The starting design is a 63-residue minibinder that lays one strand and one helix against its target, a transcriptional regulator from Salinigranum. All structures, and all effects of changes on binding, are computed rather than measured.

Target sequence: MSSKNGEVRETADMEESSEVFDTLGDELSRRILVEAVSETVTASSLAKQFDVAPATVYRRLNGLCDLGFISEVTDIRQVSSSEAGYRTDVRTLVLALSSDGFDVVQAESGLRAAISLVLERIDVTEATFKFDDGTATVTMSMDDAALHELHDSYHAVAQGDGDGNGNGDVESDTDQ

Starting binder sequence: MKKAKITLRFDEYGNIQEIKVTYKGKSKSIKVDSKNKFIGLPDSIEDDILEALNKIIDLIEEE

Co-folded model of the target and the binder:
Amino acid sequence: MSSKNGEVRETADMEESSEVFDTLGDELSRRILVEAVSETVTASSLAKQFDVAPATVYRRLNGLCDLGFISEVTDIRQVSSSEAGYRTDVRTLVLALSSDGFDVVQAESGLRAAISLVLERIDVTEATFKFDDGTATVTMSMDDAALHELHDSYHAVAQGDGDGNGNGDVESDTDQ
Amino acid sequence: MKKAKITLRFDEYGNIQEIKVTYKGKSKSIKVDSKNKFIGLPDSIEDDILEALNKIIDLIEEE
């Protein structure tokens, strides 16, 4: 039997950035999230592992579930155990700051991976994230040198067949 | 200062849908359809994005 999914207070609770920060500022909550990334955990296993009272773990799990960071797994725990199992759902959070405060957005695994790889490879001067209707747009700004560095790096890896002729130091003298 | 802009658009499942490059007043983009979409290991996703970016940069620089 599935536990109650998120209550009808769905998006309103997820939009309260103060609650997100308070929860992630709690060490036990962070440890729970980490443990539940790679394997299913239970309140009893966490209580034993972290040497804390089970009631404390349940409160943390409930808070993490309410925020959508962790969820109850329905397959094995409904059949082989009376105790609920949990797995971390959120691997990446994006924070947007404006005059209205912080907005916290969950990123899907593919989006997170793509953003991480692009940002590791590109020397950007500014990045803007827009999340709307379940879609995401990432806009990155960079100077000319960074764009060419990305382009040259790609050609050097993908091929050995003439990376821009070698005489293609494209630092043009026409930047005025 | 800012001379180039790259825009990546993703769907609700995190799949890349469009890559756009704006540079020196020129703008080119590639839209990824279902036959060209690769869902797999992170490296293959990265390679797809880098490949598309560089094709767009090549087109812009041919001007």

The binder's first strand pairs with a target strand, with backbone hydrogen bonds from A4, I6, L8 and F10 to target M142, M140, V138 and A136. On the binder's helix, I45, E46 and I49 meet the target helix bearing A114, L117 and R121, while L50, N54, I57, D58 and E61 face target L147 to Y154.

## Mutant 1

What does A4->L/F10->M do at the two ends of the binder's first strand?

Result: The predicted effect is negative, and the starting design remains the current lead. A4 originally rests against target L147, and F10 against target L111 and A114. The mutant cannot be placed reliably on the target, so contacts cannot explain the loss.

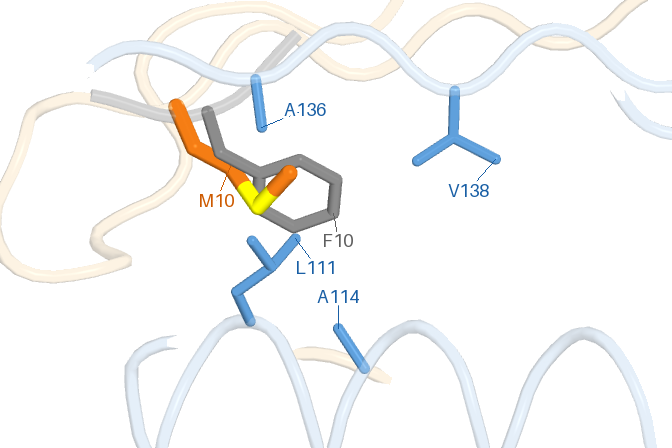
F10->M is overlaid on the earlier pose near target L111, A114, A136 and V138, with the old side chain gray, the new one orange and target residues blue. Only one of the repeated predictions is pictured each time, with dashes for its possible hydrogen bonds; the discussion ignores those that don't recur across predictions.

## Mutant 2

How does E61->F, near the end of the binder's helix, affect binding?

Result: It is predicted to strengthen binding greatly, and this mutant becomes the current lead. Glutamate hydrogen-bonds to target H148, whereas phenylalanine lies against L147, H148 and H151. A leucine and two histidine rings plausibly suit an aromatic partner. The binder also shifts, bringing its I45 against target S109 and A113.

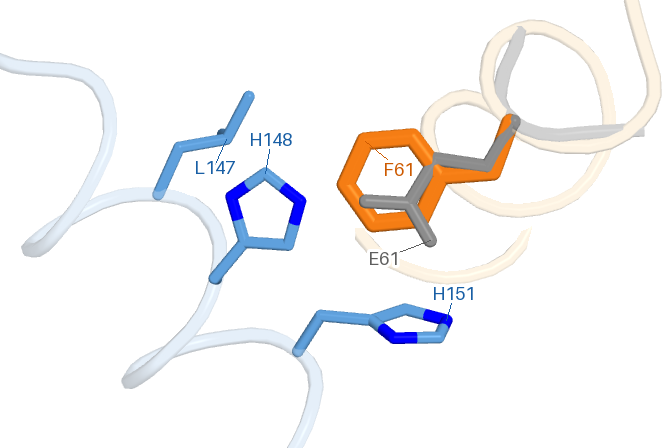
E61->F is shown in the new pose with target L147, H148 and H151.

## Mutant 3

What follows from K2->D/D58->Y, in a binder loop and the helix?

Result: The pair is expected to hurt and is dropped. K2 has a backbone hydrogen bond to target D144, while D2 puts a like charge beside it. Y58 trades a hydrogen bond to target H151 for packing against H155 and Q159 as the binder shifts. Either change could be responsible.

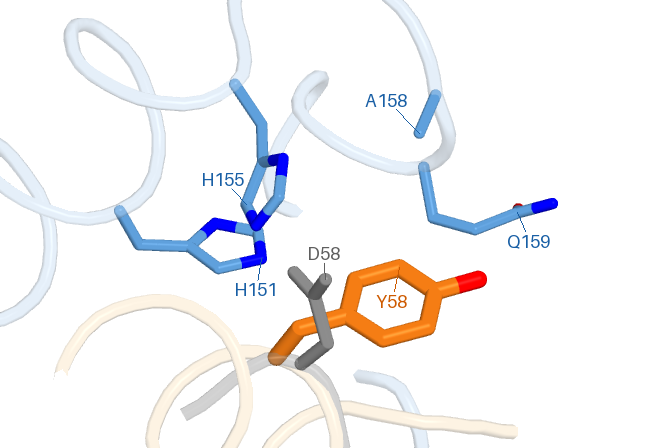
D58->Y appears in the new pose with target H151, H155, A158 and Q159.

## Mutant 4

How does L8->F/Y23->T/E51->D fare, spanning two binder strands and the helix?

Result: The predicted effect is positive, and all three changes enter the current lead. F8 keeps leucine's contacts with target A114 and M140 and also reaches V118, perhaps filling that hydrophobic space better. T23 retains the hydrogen bond to target D144 and adds one to H148, while D51 gains one to target Y154. No single change can be given the credit.

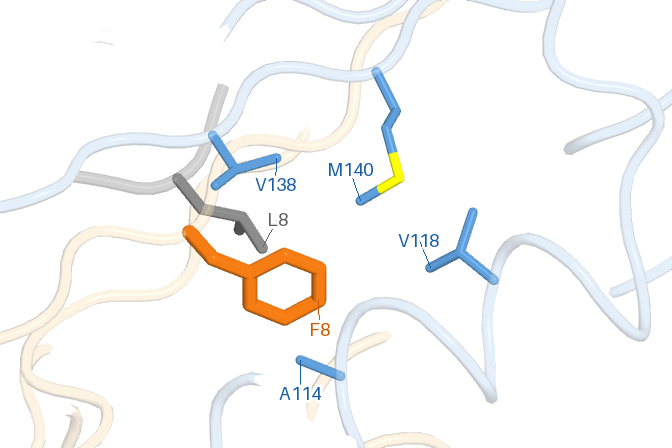
L8->F is shown among target A114, V118, V138 and M140.

## Mutant 5

What happens with G14->D, in the loop after the binder's first strand?

Result: Predicted binding weakens sharply, so glycine stays. G14 only grazes the target around A107 to L111, while aspartate hydrogen-bonds to target S109 and the backbone of G110. These new bonds do not explain the loss. The loop may need glycine's flexibility, and elsewhere binder I6 loses contact with target V118.

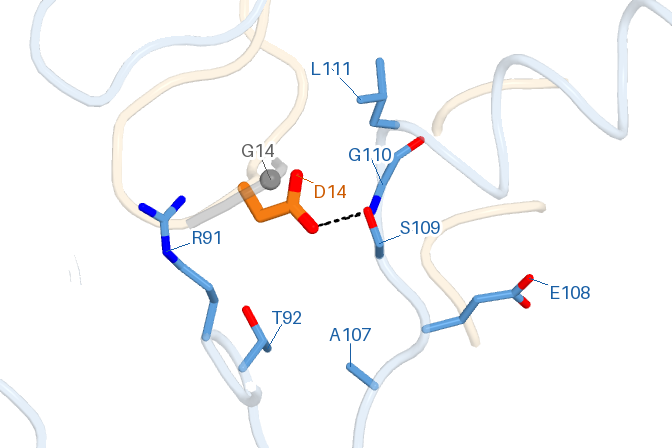
G14->D is shown beside target R91, T92 and A107 through L111.

## Mutant 6

Does D11->N, in the same loop, alter binding?

Result: The predicted effect is neutral, and the current lead keeps D11. Both residues merely brush target G134, with asparagine also skimming T135, so the charge here seems to matter little.

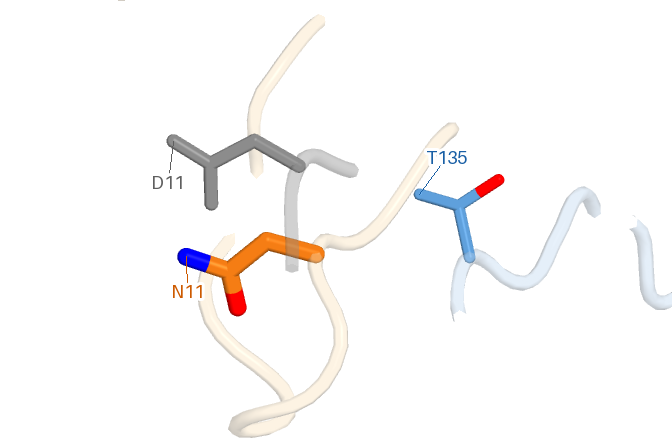
D11->N appears next to target T135.

## Mutant 7

What does the helix change D58->Y do alone?

Result: It is expected to hurt badly and is discarded. In the current lead, D58 hydrogen-bonds to target H151 and H155, whereas tyrosine hardly touches H151. Together with mutant 3, this suggests that the histidines favor a compact hydrogen-bonding partner at this position.

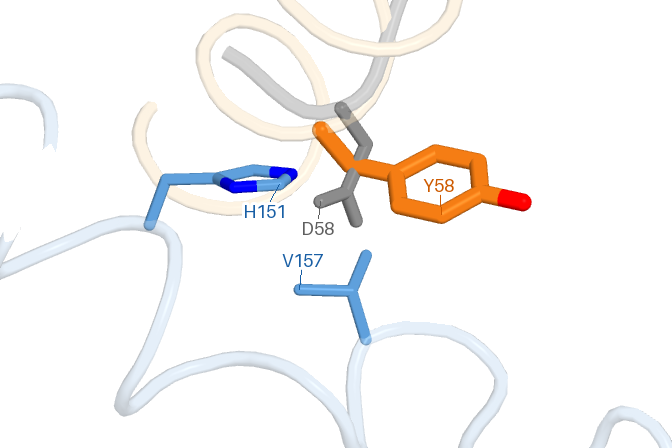
D58->Y is shown in the new pose with target H151 and V157.

## Mutant 8

How does the binder respond to T7->I/E12->R/I57->Q, across strand, loop and helix?

Result: The combination is predicted to weaken binding and is not kept. I7 replaces a hydrogen bond to target T139 with packing. R12 keeps its backbone bond to target G134 and adds one to Q106. Q57 still meets target L147 and H151, but sets a polar amide beside the leucine. The separate effects are unresolved here.

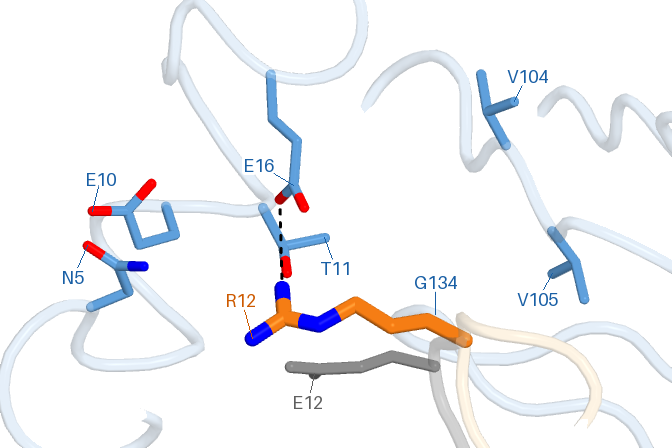
E12->R appears in the new pose with target residues including V104, V105 and G134.

## Mutant 9

What comes of the aromatic changes F10->W/Y13->F/L53->Y?

Result: The predicted effect is strongly negative, and the current lead stands. On the strand, F10 nestles among target L111, A114, A136 and V138. Tryptophan loses A114 and V138, perhaps because it fits less well. In the loop, F13 loses Y13's backbone bond to target E108. On the helix, Y53 reaches target L147 and L150, where leucine only skims L117, but this does not rescue the set.

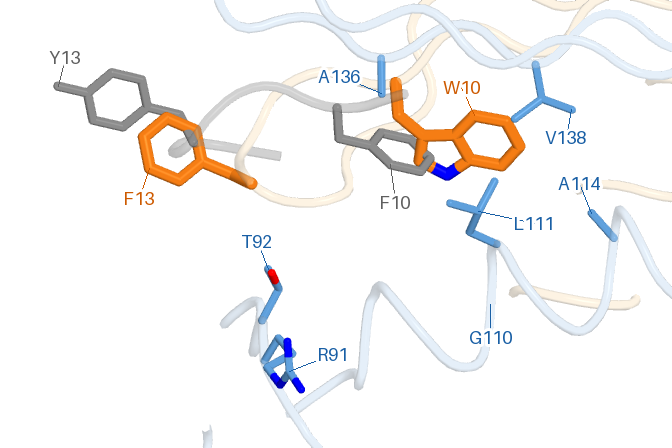
F10->W/Y13->F is shown with target residues including L111, A114, A136 and V138.

## Mutant 10

What is the effect of the strand change T7->I by itself?

Result: Binding is predicted to be much weaker, so threonine stays. Isoleucine still touches target T139 across the paired strands, but lacks the hydroxyl to hydrogen-bond with it, a likely cause. Mutant 8 loses the same bond at a smaller cost, so its other changes may partly compensate.

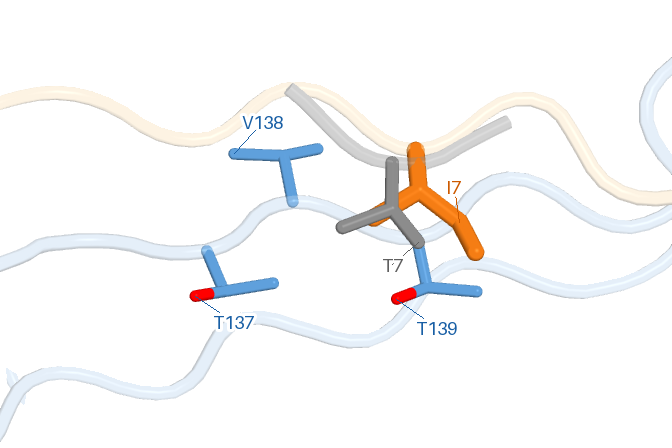
T7->I is shown beside target T137, V138 and T139.

## Mutant 11

How does F10->R/I45->R/E46->K, adding positive charge to strand and helix, turn out?

Result: These changes are expected to hurt severely and are left behind. R10 loses phenylalanine's packing with target A114 and V138. Neither R45 nor K46 holds a lasting contact, giving up packing on target A113 and E46's salt bridge to target R121. Charged groups probably suit these largely nonpolar patches poorly, though the blame cannot be divided.

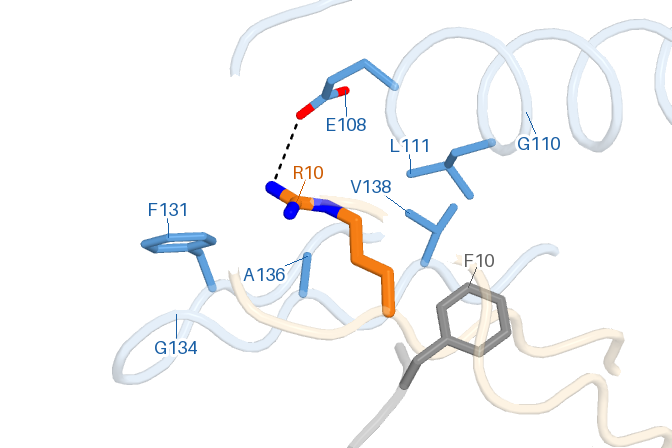
F10->R appears with target residues including L111, F131, A136 and V138.

## Mutant 12

What does L50->M/N54->R do in the middle of the binder's helix?

Result: A large negative effect is predicted, and neither change is kept. Both positions still touch target Y154, but M50 exchanges target L150 for R121, and R54 loses target H151. The longer side chains may fit less closely against that target helix.

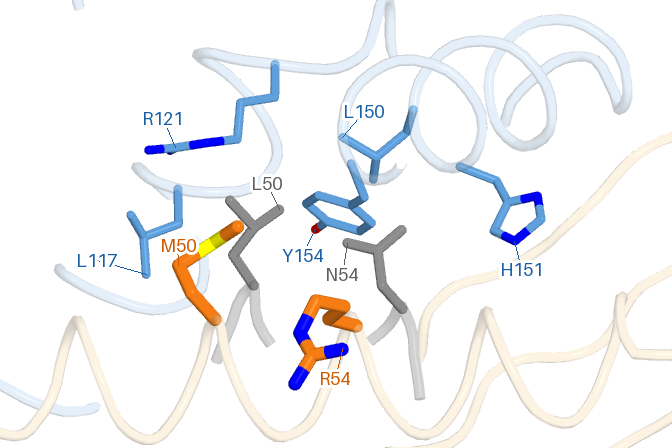
L50->M/N54->R is shown with target L117, R121, L150, H151 and Y154.

## Mutant 13

What about a smaller side chain there, with N54->S?

Result: Serine is predicted to weaken binding greatly, so asparagine stays. N54 spans target H151 and Y154, while serine touches only Y154. Arginine also loses H151, which suggests that asparagine's particular size and shape matter.

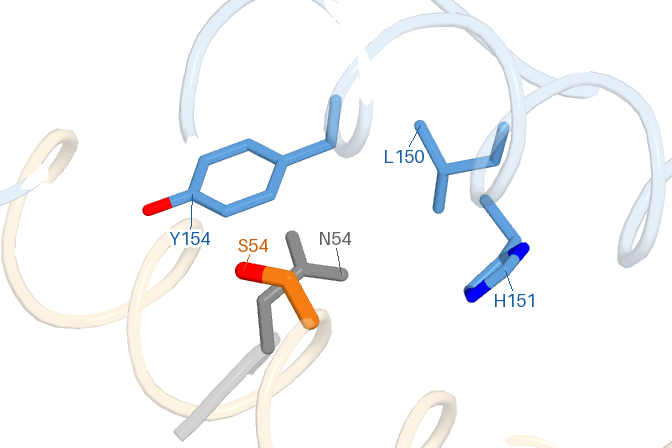
N54->S appears beside target L150, H151 and Y154.

## Mutant 14

What happens when E46->A/D51->S removes two acidic groups from the binder's helix?

Result: The pair is expected to help and is carried into the current lead. A46 gives up the salt bridge to target R121 and most of its packing, but also ends a like-charge approach to target E120. S51 keeps the hydrogen bond to target Y154 without the packing. The binder shifts, bringing its L41 onto target V105 and its P42 onto target E108. Reduced repulsion or the new seating may explain the gain, but neither change is tested alone.

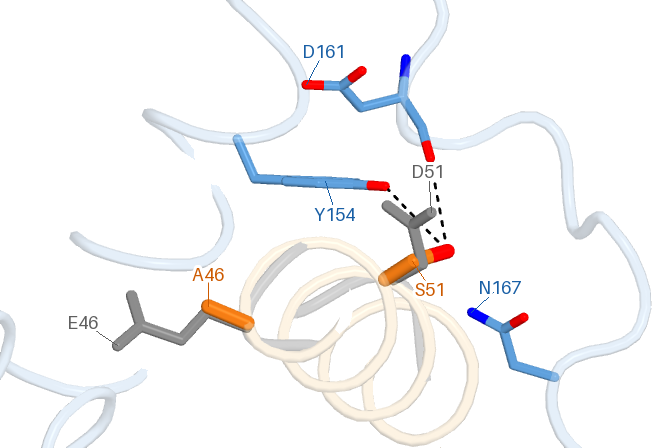
E46->A/D51->S is shown in the new pose with target Y154, D161 and N167.

## Mutant 15

How does I57->F fare, one helical turn from binder F61?

Result: The predicted effect is strongly negative, and isoleucine is retained. The ring keeps contact with target L147 and H151 and adds L150, yet binder A4 loses target D144 and binder F10 loses target A114. The extra bulk may disturb how the strand sits.

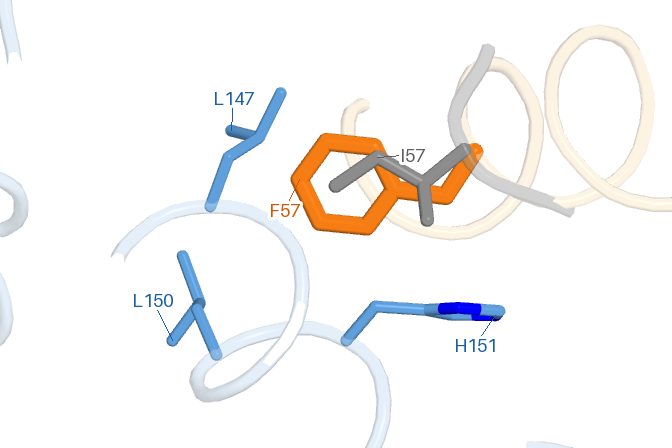
I57->F is shown against target L147, L150 and H151.

## Mutant 16

What does N54->G do to the binder's helix contacts?

Result: It is expected to hurt and is not adopted. Glycine scarcely reaches target H151 and Y154, both of which asparagine packs against, and it may also loosen the helix. The contacts do not explain why it costs less than serine did in the earlier lead.

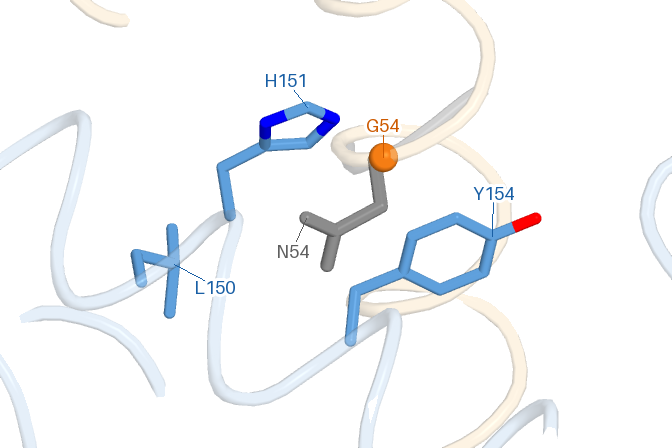
N54->G appears with target L150, H151 and Y154.

## What the predictions favor

The best design is mutant 14, predicted to bind far more strongly than the start, from which it differs by L8->F/Y23->T/E46->A/E51->S/E61->F.

Final binder sequence: MKKAKITFRFDEYGNIQEIKVTTKGKSKSIKVDSKNKFIGLPDSIADDILSALNKIIDLIFEE

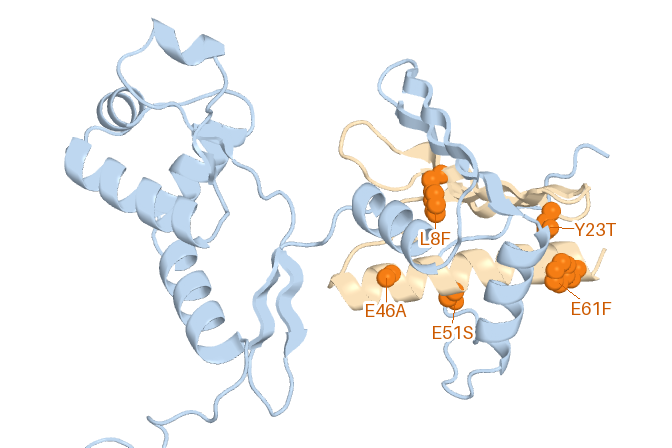
The final complex shows the target in pale blue, the binder in pale orange and the changed side chains as orange spheres.

The predictions favor a binder strand paired with target A136 to M142. Along it, T7 offers a hydroxyl to target T139, while hydrophobic I6, F8 and F10 cover the patch around target L111, A114 and V118. The following loop does better with glycine than aspartate at 14, and accepts aspartate or asparagine at 11.

On the binder's helix, the clearest gain is an aromatic ring at 61 against target H148 and H151. Nearby, the predictions favor isoleucine at 57, asparagine at 54 spanning target H151 and Y154, and aspartate at 58 bonding to target H151 and H155. F8 and the small residues T23, A46 and S51 have support only in combinations.

They disfavor removing the hydrogen bonds at binder positions 7 and 58, shrinking 54 or placing a ring at 57. Combinations that replace F10, including one that adds positive charge at 45 and 46, also fare poorly.